# Substitutions in an antibody Fv against a Fonsecaea A/B barrel protein

The target is a stress-response A/B barrel domain-containing protein from Fonsecaea.

Target sequence: MATQRMTFFKVFDPEAHNDDLIEKYNILRETNKKDGKPYIRSIIAKPTIANRLDNGYNFVAITTFDSLEDLEFYDKECPAHKKLKEFSNQVTERPPQSVWIYL

Starting Fv, with VH and VL each numbered sequentially: VH: QVQLQESGGGLVNLGGSMTLSCVASGFEFDDYMMSWVRQTPEKTLELVAAINAYGSWKYYPDTLKGRVTISRDNAKKTLYLQMSSLNFEDTALYYCARLDNADFEIDYWGQGTTVTVSS VL: DIELTQSPPSLPVSLGDQVSISCRSSQSLLDDSRDDDLHWYLQKPGQSPKLVIYKASNRASGVPDRFSGSGSGTDFTLKISRVAAEDLGLYFCSQSLQNPITFGSGTKLEIK

The predicted pose of the binder on its target:
């Protein structure tokens, strides 16, 4: 059953960092592998539209997988995701908010 | 070989100010988060400040906010700590420390520079 | 702030002993990647601290395999299976889950 992981970030100084964070998600799109094969169905990574209910969250990443197992691999083991987190941890307030759903 | 060399410590009067410096070598300084950690005479370790690689995010404990400032000059590979309104509790050995970007553990410490606050 | 309680504060040993040092956190240290953000440092006499174990159980580079870390959530242990002279000094646990980074009060490993 397909799954989706939505991660909300508070990006520091978004004018300075948003484009770089988007580029890291482009690299993730190109380099993700599980058992030697790409496994992430789709990635959306975008600044959000500011509003009074956003609680300071200003960037969202939405990743879609074919199974919960693939989502759990992304969450815990994926080397490409770990590399992205080395950057995102420096430019966002920790921890992000993360929610998972079945599609 | 990662090297972190602190300087600028010494004797300072109560209520005074000082700036500590840390020169880094042996790694890509521009890519790393950095911090200052102090060790009191009782050997207690305390975070003083942290800064990301870009200078866009800085952290100070609530007890130190308003009187410490962390900064960095990536061209000079140098980390700075400015302290003001010094009190006796600021007497400590101050370490420059490198943070791992993934997990924020301190993976390298300098040798430290001693600050002694006297009346 | 997250408080870390270390025990014992002092550990007199003979070379070759197996020893354990405990660290208890005031709240869970499990992060959003399901890793425990608990680390162990050794400060040898006259030296700065050095990383021994990161993320509860991973040995830092150059650390011998007689060091092992275990635990999860709030309770963590550092074990040394055969204490050598170079292992003596002051051990700290530390958490990096949230700011400020905090440290335990230390455990002095010394010859009895």
């Amino acid at each position: 059953m397909a799954t989706q992981r939505m991660t909300f970030f508070k990006v520091f100084d978004p004018e300075a960092h948003n484009d770089d964070l988007i580029e890291k998600y482009n690299i993730l799109r190109e380099t993700n592998k599980k058992d030697g094969k790409p496994y992430i169905r789709s990635i959306i990574a975008k600044p959000t539209i500011a509003n009074r209910l956003d609680n300071g969250y200003n960037f969202v990443a939405i990743t879609t997988f074919d199974s919960l197992e693939d989502l759990e691999f992304y969450d815990k083991e994926c080397p490409a995701h770990k590399k992205l987190k080395e950057f995102s941890n420096q430019v966002t307030e920790r921890p992000p908010q993360s929610v998972w759903i079945y599609l | 070989q990662v090297q972190l060399q602190e300087s600028g410590g010494g004797l300072v009067n109560l209520g005074g100010s000082m700036t500590l410096s840390c020169v880094a070598s042996g790694f890509e300084f521009d890519d790393y988060m950095m911090s200052w950690v102090r060790q009191t005479p009782e050997k207690t370790l305390e975070l003083v400040a942290a800064i990301n690689a870009y200078g866009s995010w800085k952290y100070y404990p609530d007890t130190l906010k308003g009187r410490v400032t962390i900064s960095r000059d990536n061209a000079k590979k140098t980390l700075y700590l400015q302290m003001s309104s010094l009190n006796f509790e600021d007497t400590a050995l101050y370490y420059c420390a490198r943070l791992d970007n993934a997990d924020f553990e301190i993976d390298y410490w300098g040798q430290g520079t001693t600050v002694t606050v006297s009346s | 702030d997250i408080e870390l309680t270390q025990s014992p504060p002092s550990l007199p040993v003979s070379l070759g002993d197996q020893v354990s040092i405990s660290c208890r956190s005031s709240q869970s240290l499990l992060d959003d990647s399901r890793d425990d953000d608990l680390h162990w440092y050794l400060q040898k006499p006259g030296q700065s601290p050095k990383l021994v174990i990161y993320k509860a159980s991973n040995r830092a580079s150059g650390v011998p395999d007689r060091f092992s870390g275990s635990g999860s959530g709030t309770d963590f242990t550092l074990k040394i299976s055969r204490v050598a002279a170079e292992d003596l000094g002051l051990y700290f646990c530390s958490q990096s889950l949230q700011n400020p980074i905090t440290f335990g009060s230390g455990t002095k490993l010394e010859i009895k």

All structures and binding effects below are computed predictions, not laboratory measurements.

## 1. VH D31H + VH S56A

In the starting design, our first reference, the backbone of VH D31 hydrogen-bonds to target Q90, while VH S56 rests against target H17 and hydrogen-bonds to it. With both substitutions in place, the target is predicted to be engaged less well. No reliable pose emerges. Losing the serine hydroxyl may matter, but its effect cannot be separated from that of VH D31H.

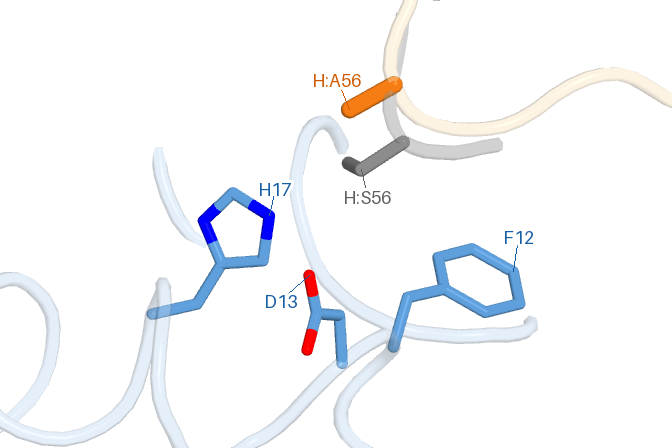
VH S56A near target F12, D13 and H17, with the old side chain gray, the new one orange and target residues blue. Each close-up shows one of several predicted models, with close polar atoms joined by dashes; some don't hold up in repeat predictions, and the text doesn't count them.

## 2. VH S56T + VH W57H

VH S56 hydrogen-bonds to target H17, and VH W57 lies against target F12. The pair is expected to strengthen the complex and becomes the reference. VH H57 keeps the F12 contact, while VH T56 only grazes H17. VH D31 loses its bond to target Q90, but VL R34 gains a salt bridge to target E72 and contact with W100. Perhaps the smaller ring lets the Fv settle differently.

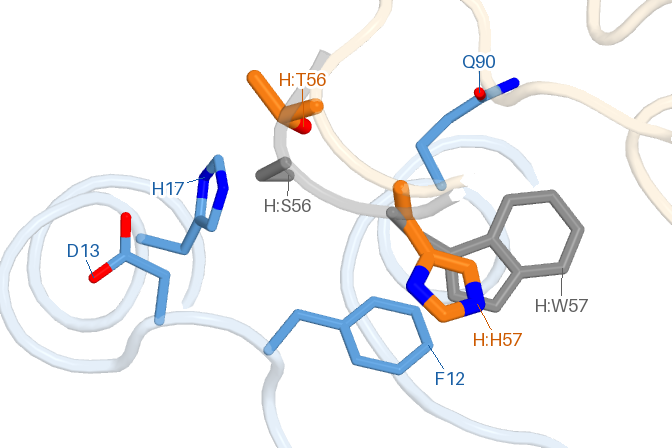
VH W57H + VH S56T with target F12, D13, H17 and Q90.

## 3. VL S33Y + VL S96Q + VL L97Y

VL S33 hydrogen-bonds to target K76 and K85. VL S96 brushes target R94, and VL L97 brushes R94 and P95. The predicted change in binding is a large decrease. VL Y33 lies against target D75, H81 and K85 without the serine's hydrogen bonds, VL Q96 bonds to R94 through its backbone, and VL Y97 meets P95. A bulky ring may suit the charged patch around K85 poorly.

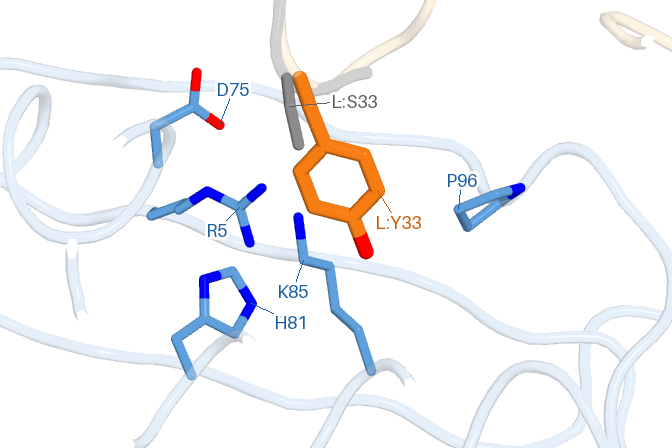
VL S33Y with target R5, D75, H81, K85 and P96.

## 4. VH N101D + VL N99R + VL I101S

VH N101 contacts target E86 and hydrogen-bonds to Q90 and, through its backbone, N89. VL N99 hydrogen-bonds to target R94, which VL I101 just reaches. The modelled outcome is a large loss of engagement, with no dependable pose. Repulsion is a plausible cause, since the substitutions would put an acid beside E86 and an arginine beside R94.

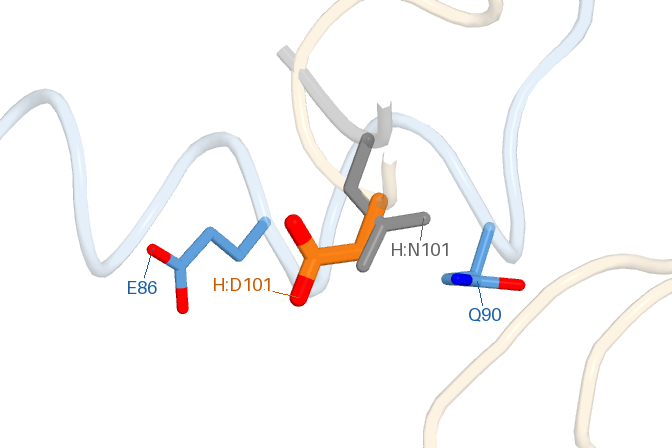
VH N101D with target E86 and Q90.

## 5. VH A53P + VL L97N

The backbone of VH A53 hydrogen-bonds to target Q90, and VL L97 sits lightly against target R94 and P95. With these substitutions, predicted engagement is far worse than the reference's, and the Fv cannot be placed with confidence. Proline lacks a backbone NH and restricts loop shape, so it could disrupt the Q90 bond, though VL L97N may also contribute.

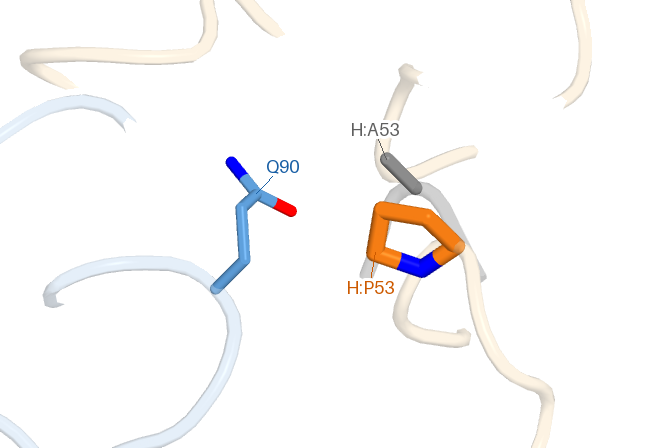
VH A53P beside target Q90.

## 6. VL S96K + VL Q98Y

VL S96 and VL Q98 each make only marginal contact with target R94. The pair is expected to weaken the complex. VL K96 makes a backbone hydrogen bond to R94 and VL Y98 meets target P95, but VL D32 leaves target P96 and VL S33 loses its bond to target K85. The larger side chains may displace neighbouring CDR-L1.

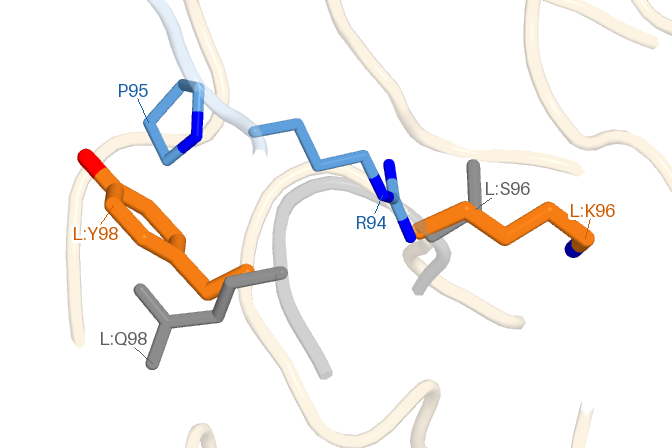
VL Q98Y + VL S96K with target R94 and P95.

## 7. VH N101Y + VL D35E

VH N101 touches target E86, N89 and Q90, and VL D35 forms a salt bridge with target K76. Computed binding drops sharply, and no trustworthy pose is found. The VL substitution keeps its charge, so I suspect the tyrosine more. Both replacements of VH N101 so far accompany large losses, suggesting that a small, neutral amide fits here.

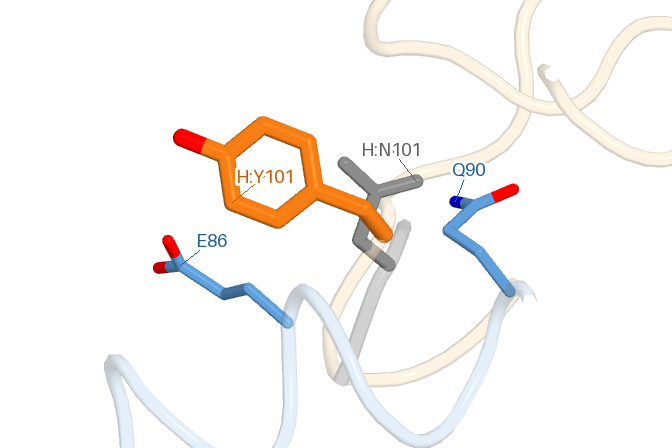
VH N101Y with target E86 and Q90.

## 8. VL D32H + VL L97G

VL D32 rests on target P96, and VL L97 skims target R94 and P95. The predicted outcome is an improvement, making this the reference. VL H32 only grazes target D75, and VL G97 grazes R94. Meanwhile, VL S33 and VL R34 lose their hydrogen bonds to target K76, and VL S33 also lets go of target K85. The contacts do not explain this gain.

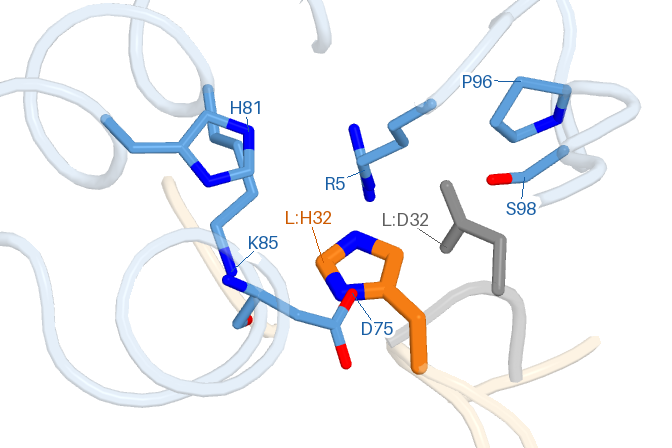
VL D32H with target R5, D75, H81, K85, P96 and S98.

## 9. VH M33I + VH Y54F + VL G97Y

VH M33 and VH Y54 both lie against target Q90, while VL G97 hardly reaches target R94. With all three substitutions, the target is predicted to be engaged less well. VH I33 still meets Q90, VH F54 adds target F87, and VL Y97 covers target P95. However, VH D103 loses a salt bridge to target K85. That loss, or a poorer fit of branched isoleucine, may outweigh the added packing.

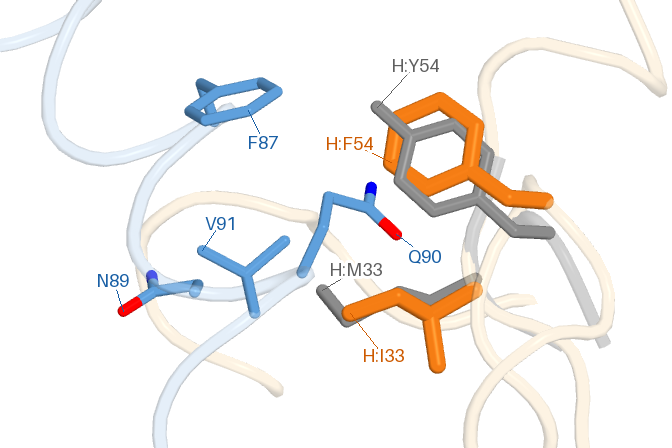
VH Y54F + VH M33I with target F87, N89, Q90 and V91.

## 10. VH Y54F + VL S33E + VL G97Y

VH Y54 contacts target Q90, VL S33 now has no stable partner, and VL G97 is at the edge of target R94. This set is expected to strengthen the complex and is carried forward.

VH F54 and VL Y97 reach target F87 and P95 as before. VL E33 forms salt bridges with target R5 and K85 and hydrogen-bonds to H81 and, through its backbone, K76. These apparently outweigh the like charge of nearby target D75. Comparison with variant 9 points to adding the glutamate, keeping VH M33, or both.

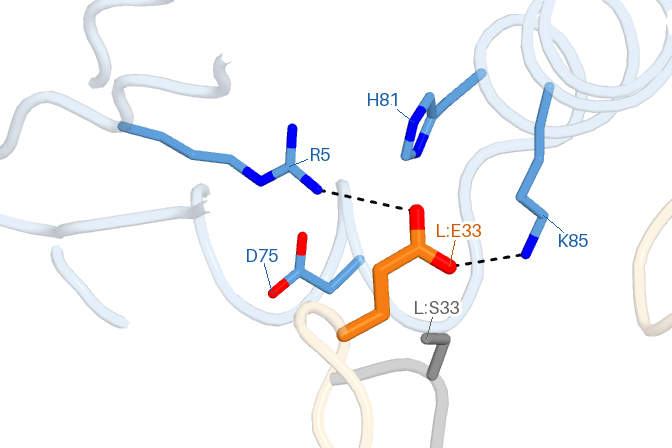
VL S33E with target R5, D75, H81 and K85, the old binder superimposed on the new pose.

## 11. VH F104G + VL Y97V

VH F104 lies against target N89 and R94, and VL Y97 against target P95. The predicted change in binding is a decrease. VH G104 and VL V97 retain only glancing contacts, and VH N101 loses its hydrogen bond to target Q90. Removing both rings probably leaves the target's R94–P95 loop poorly covered.

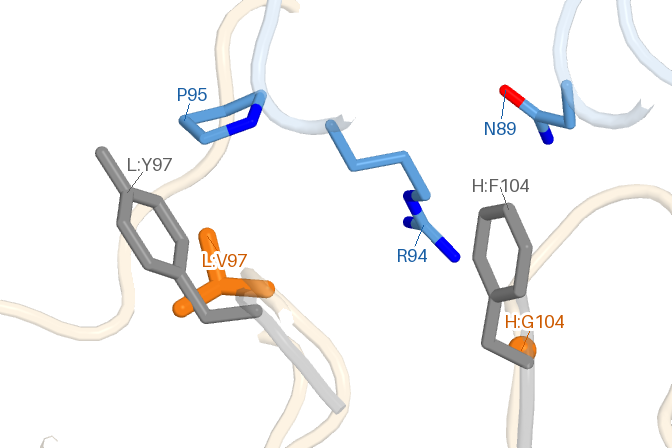
VH F104G + VL Y97V with target N89, R94 and P95.

## 12. VH T56V + VL E33V

VH T56 lightly touches target H17, while VL E33 holds the salt bridges to target R5 and K85. The modelled outcome is a large loss. VH V56 has no lasting contact, and VL V33 sits against target E72 and W100 instead. Valine cannot pair with either positive charge, which is the likeliest cause, although the VH hydroxyl disappears too.

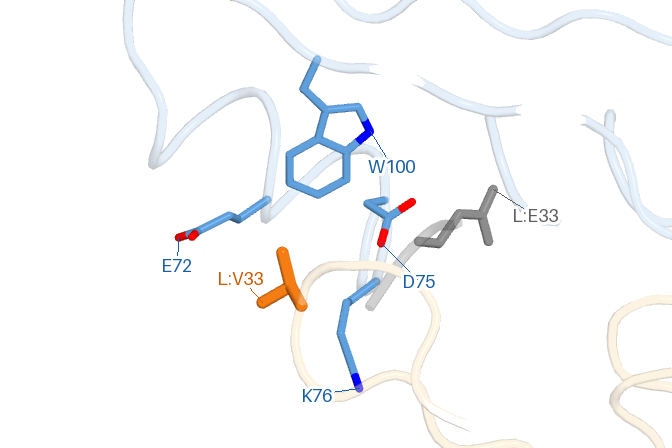
VL E33V with target E72, D75, K76 and W100, the old binder superimposed on the new pose.

## 13. VH E105V + VL Q98T

VH E105 has no steady contact with the target, and VL Q98 brushes target R94 and P95. With this pair, predicted engagement is better, so it becomes the reference. VH V105 also makes no steady contact, but VL T98 hydrogen-bonds to the R94 backbone. VL D37 gains a salt bridge to R94 and VH T56 bonds to target H17, while CDR-H3 loses some contacts. A better hold on R94 may account for the gain.

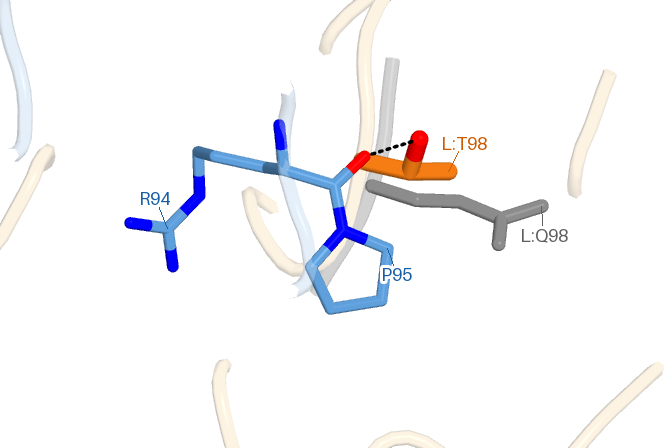
VL Q98T with target R94 and P95.

## 14. VH N52L + VH F54R

VH N52 rests on target Q90 and hydrogen-bonds to its backbone, while VH F54 contacts target F87 and Q90. The pair is expected to weaken the complex greatly. VH L52 still touches Q90 but cannot make that bond, and VH R54 turns to target D20. The new salt bridge seems a poor trade for the hydrogen bond and aromatic packing.

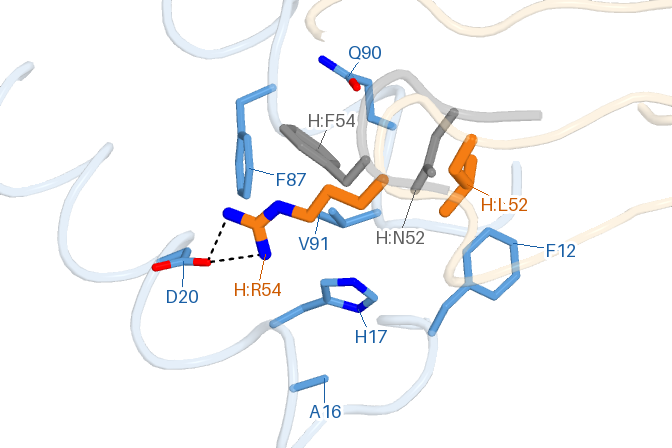
VH F54R + VH N52L with target F12, A16, H17, D20, F87, Q90 and V91.

## 15. VH F54P + VL Y97H

VH F54 sits against target F87 and Q90, and VL Y97 against target P95. Computed binding decreases. VH P54 scarcely reaches Q90 and no longer covers F87. VL H97 keeps the P95 contact, though VL T98 loses its bond to target R94. Losing the phenyl ring looks like the main cost.

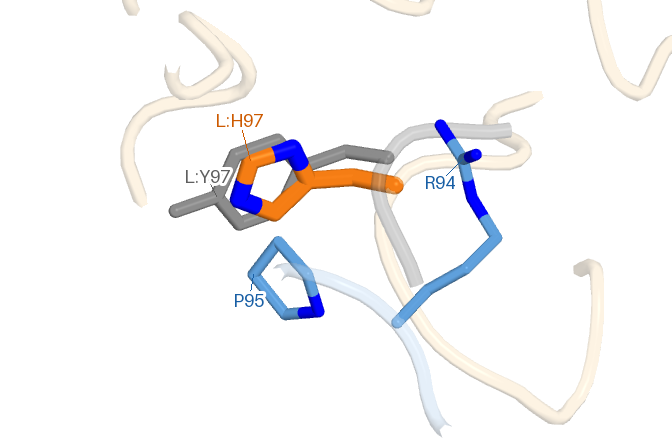
VL Y97H with target R94 and P95.

## 16. VH A102L + VL P100A

VH A102 contacts target K82, and its backbone hydrogen-bonds to target N89. VL P100 has no persistent contact. The predicted outcome is an improvement, and both substitutions are kept. VH L102 retains those contacts and adds target K85, plausibly using the greasy stems of the lysines. VL A100 makes no steady contact but may relax its loop, since VL N99 takes over from VL T98 in bonding to the target R94 backbone.

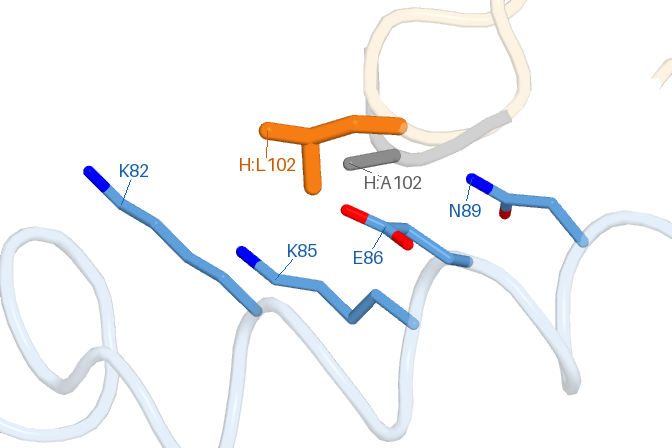
VH A102L with target K82, K85, E86 and N89.

## 17. VL D35S + VL Y97H

VL D35 forms a salt bridge with target K76, and VL Y97 lies on target P95. With these substitutions, the target is predicted to be engaged about equally well, and the reference stays. VL S35 hydrogen-bonds to K76, and VL H97 still covers P95. Both swaps appear tolerated, which supports VH F54P as the main problem in variant 15.

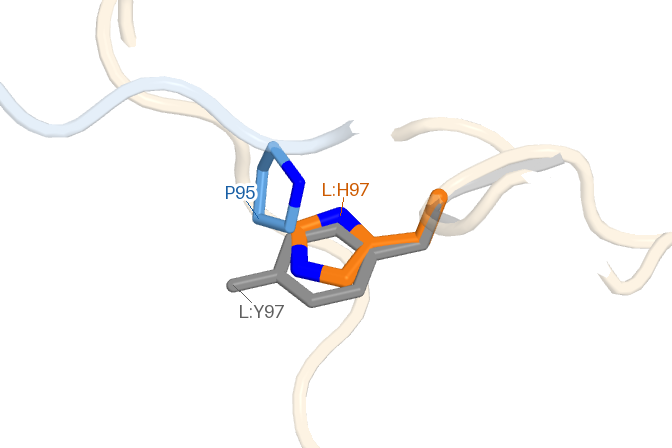
VL Y97H beside target P95.

## The final design

Variant 16 is the best overall, with a confidently modelled interface and far better predicted binding than the start. It carries Y54F + S56T + W57H + A102L + E105V in VH and D32H + S33E + L97Y + Q98T + P100A in VL.

Final sequences: VH: QVQLQESGGGLVNLGGSMTLSCVASGFEFDDYMMSWVRQTPEKTLELVAAINAFGTHKYYPDTLKGRVTISRDNAKKTLYLQMSSLNFEDTALYYCARLDNLDFVIDYWGQGTTVTVSS VL: DIELTQSPPSLPVSLGDQVSISCRSSQSLLDHERDDDLHWYLQKPGQSPKLVIYKASNRASGVPDRFSGSGSGTDFTLKISRVAAEDLGLYFCSQSYTNAITFGSGTKLEIK

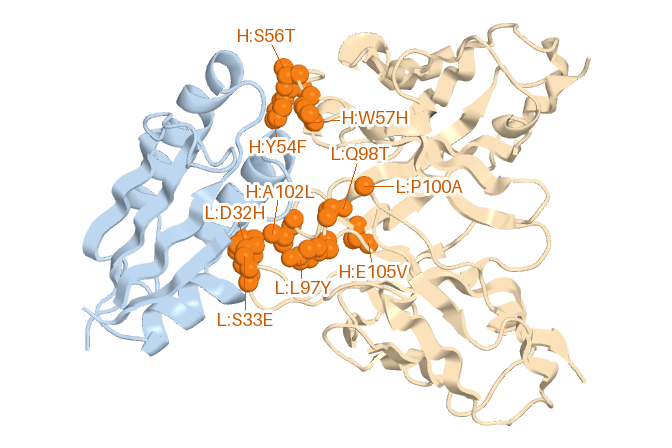
The final complex, with the target pale blue, the binder pale orange and side chains that differ from the start as orange spheres.

## What this target wants

Every variant changes several residues, so preferences at single positions are inferences.

Around target F87, N89 and Q90, the predictions favor hydrogen bonds framed by hydrophobic packing. Keep the amides of VH N52 and VH N101, the backbone of VH A53, methionine at VH 33 and phenylalanine at VH 54. Leucine at VH 102 suits target K82 and K85. A small hydroxyl side chain at VH 56 suits target H17, and histidine at VH 57 is enough for target F12.

At target R5 and K85 they favor glutamate at VL 33, with VL R34 pairing with target D75 and aspartate or serine at VL 35 facing target K76. For target R94 and P95, they favor rings at VH 104 and VL 97, small polar residues at VL 96, 98 and 99, and the charge of VL D37.

The predictions argue against proline at VH 53 or 54, acid or bulk at VH 101, tyrosine or valine at VL 33, and extra positive charge beside target R94.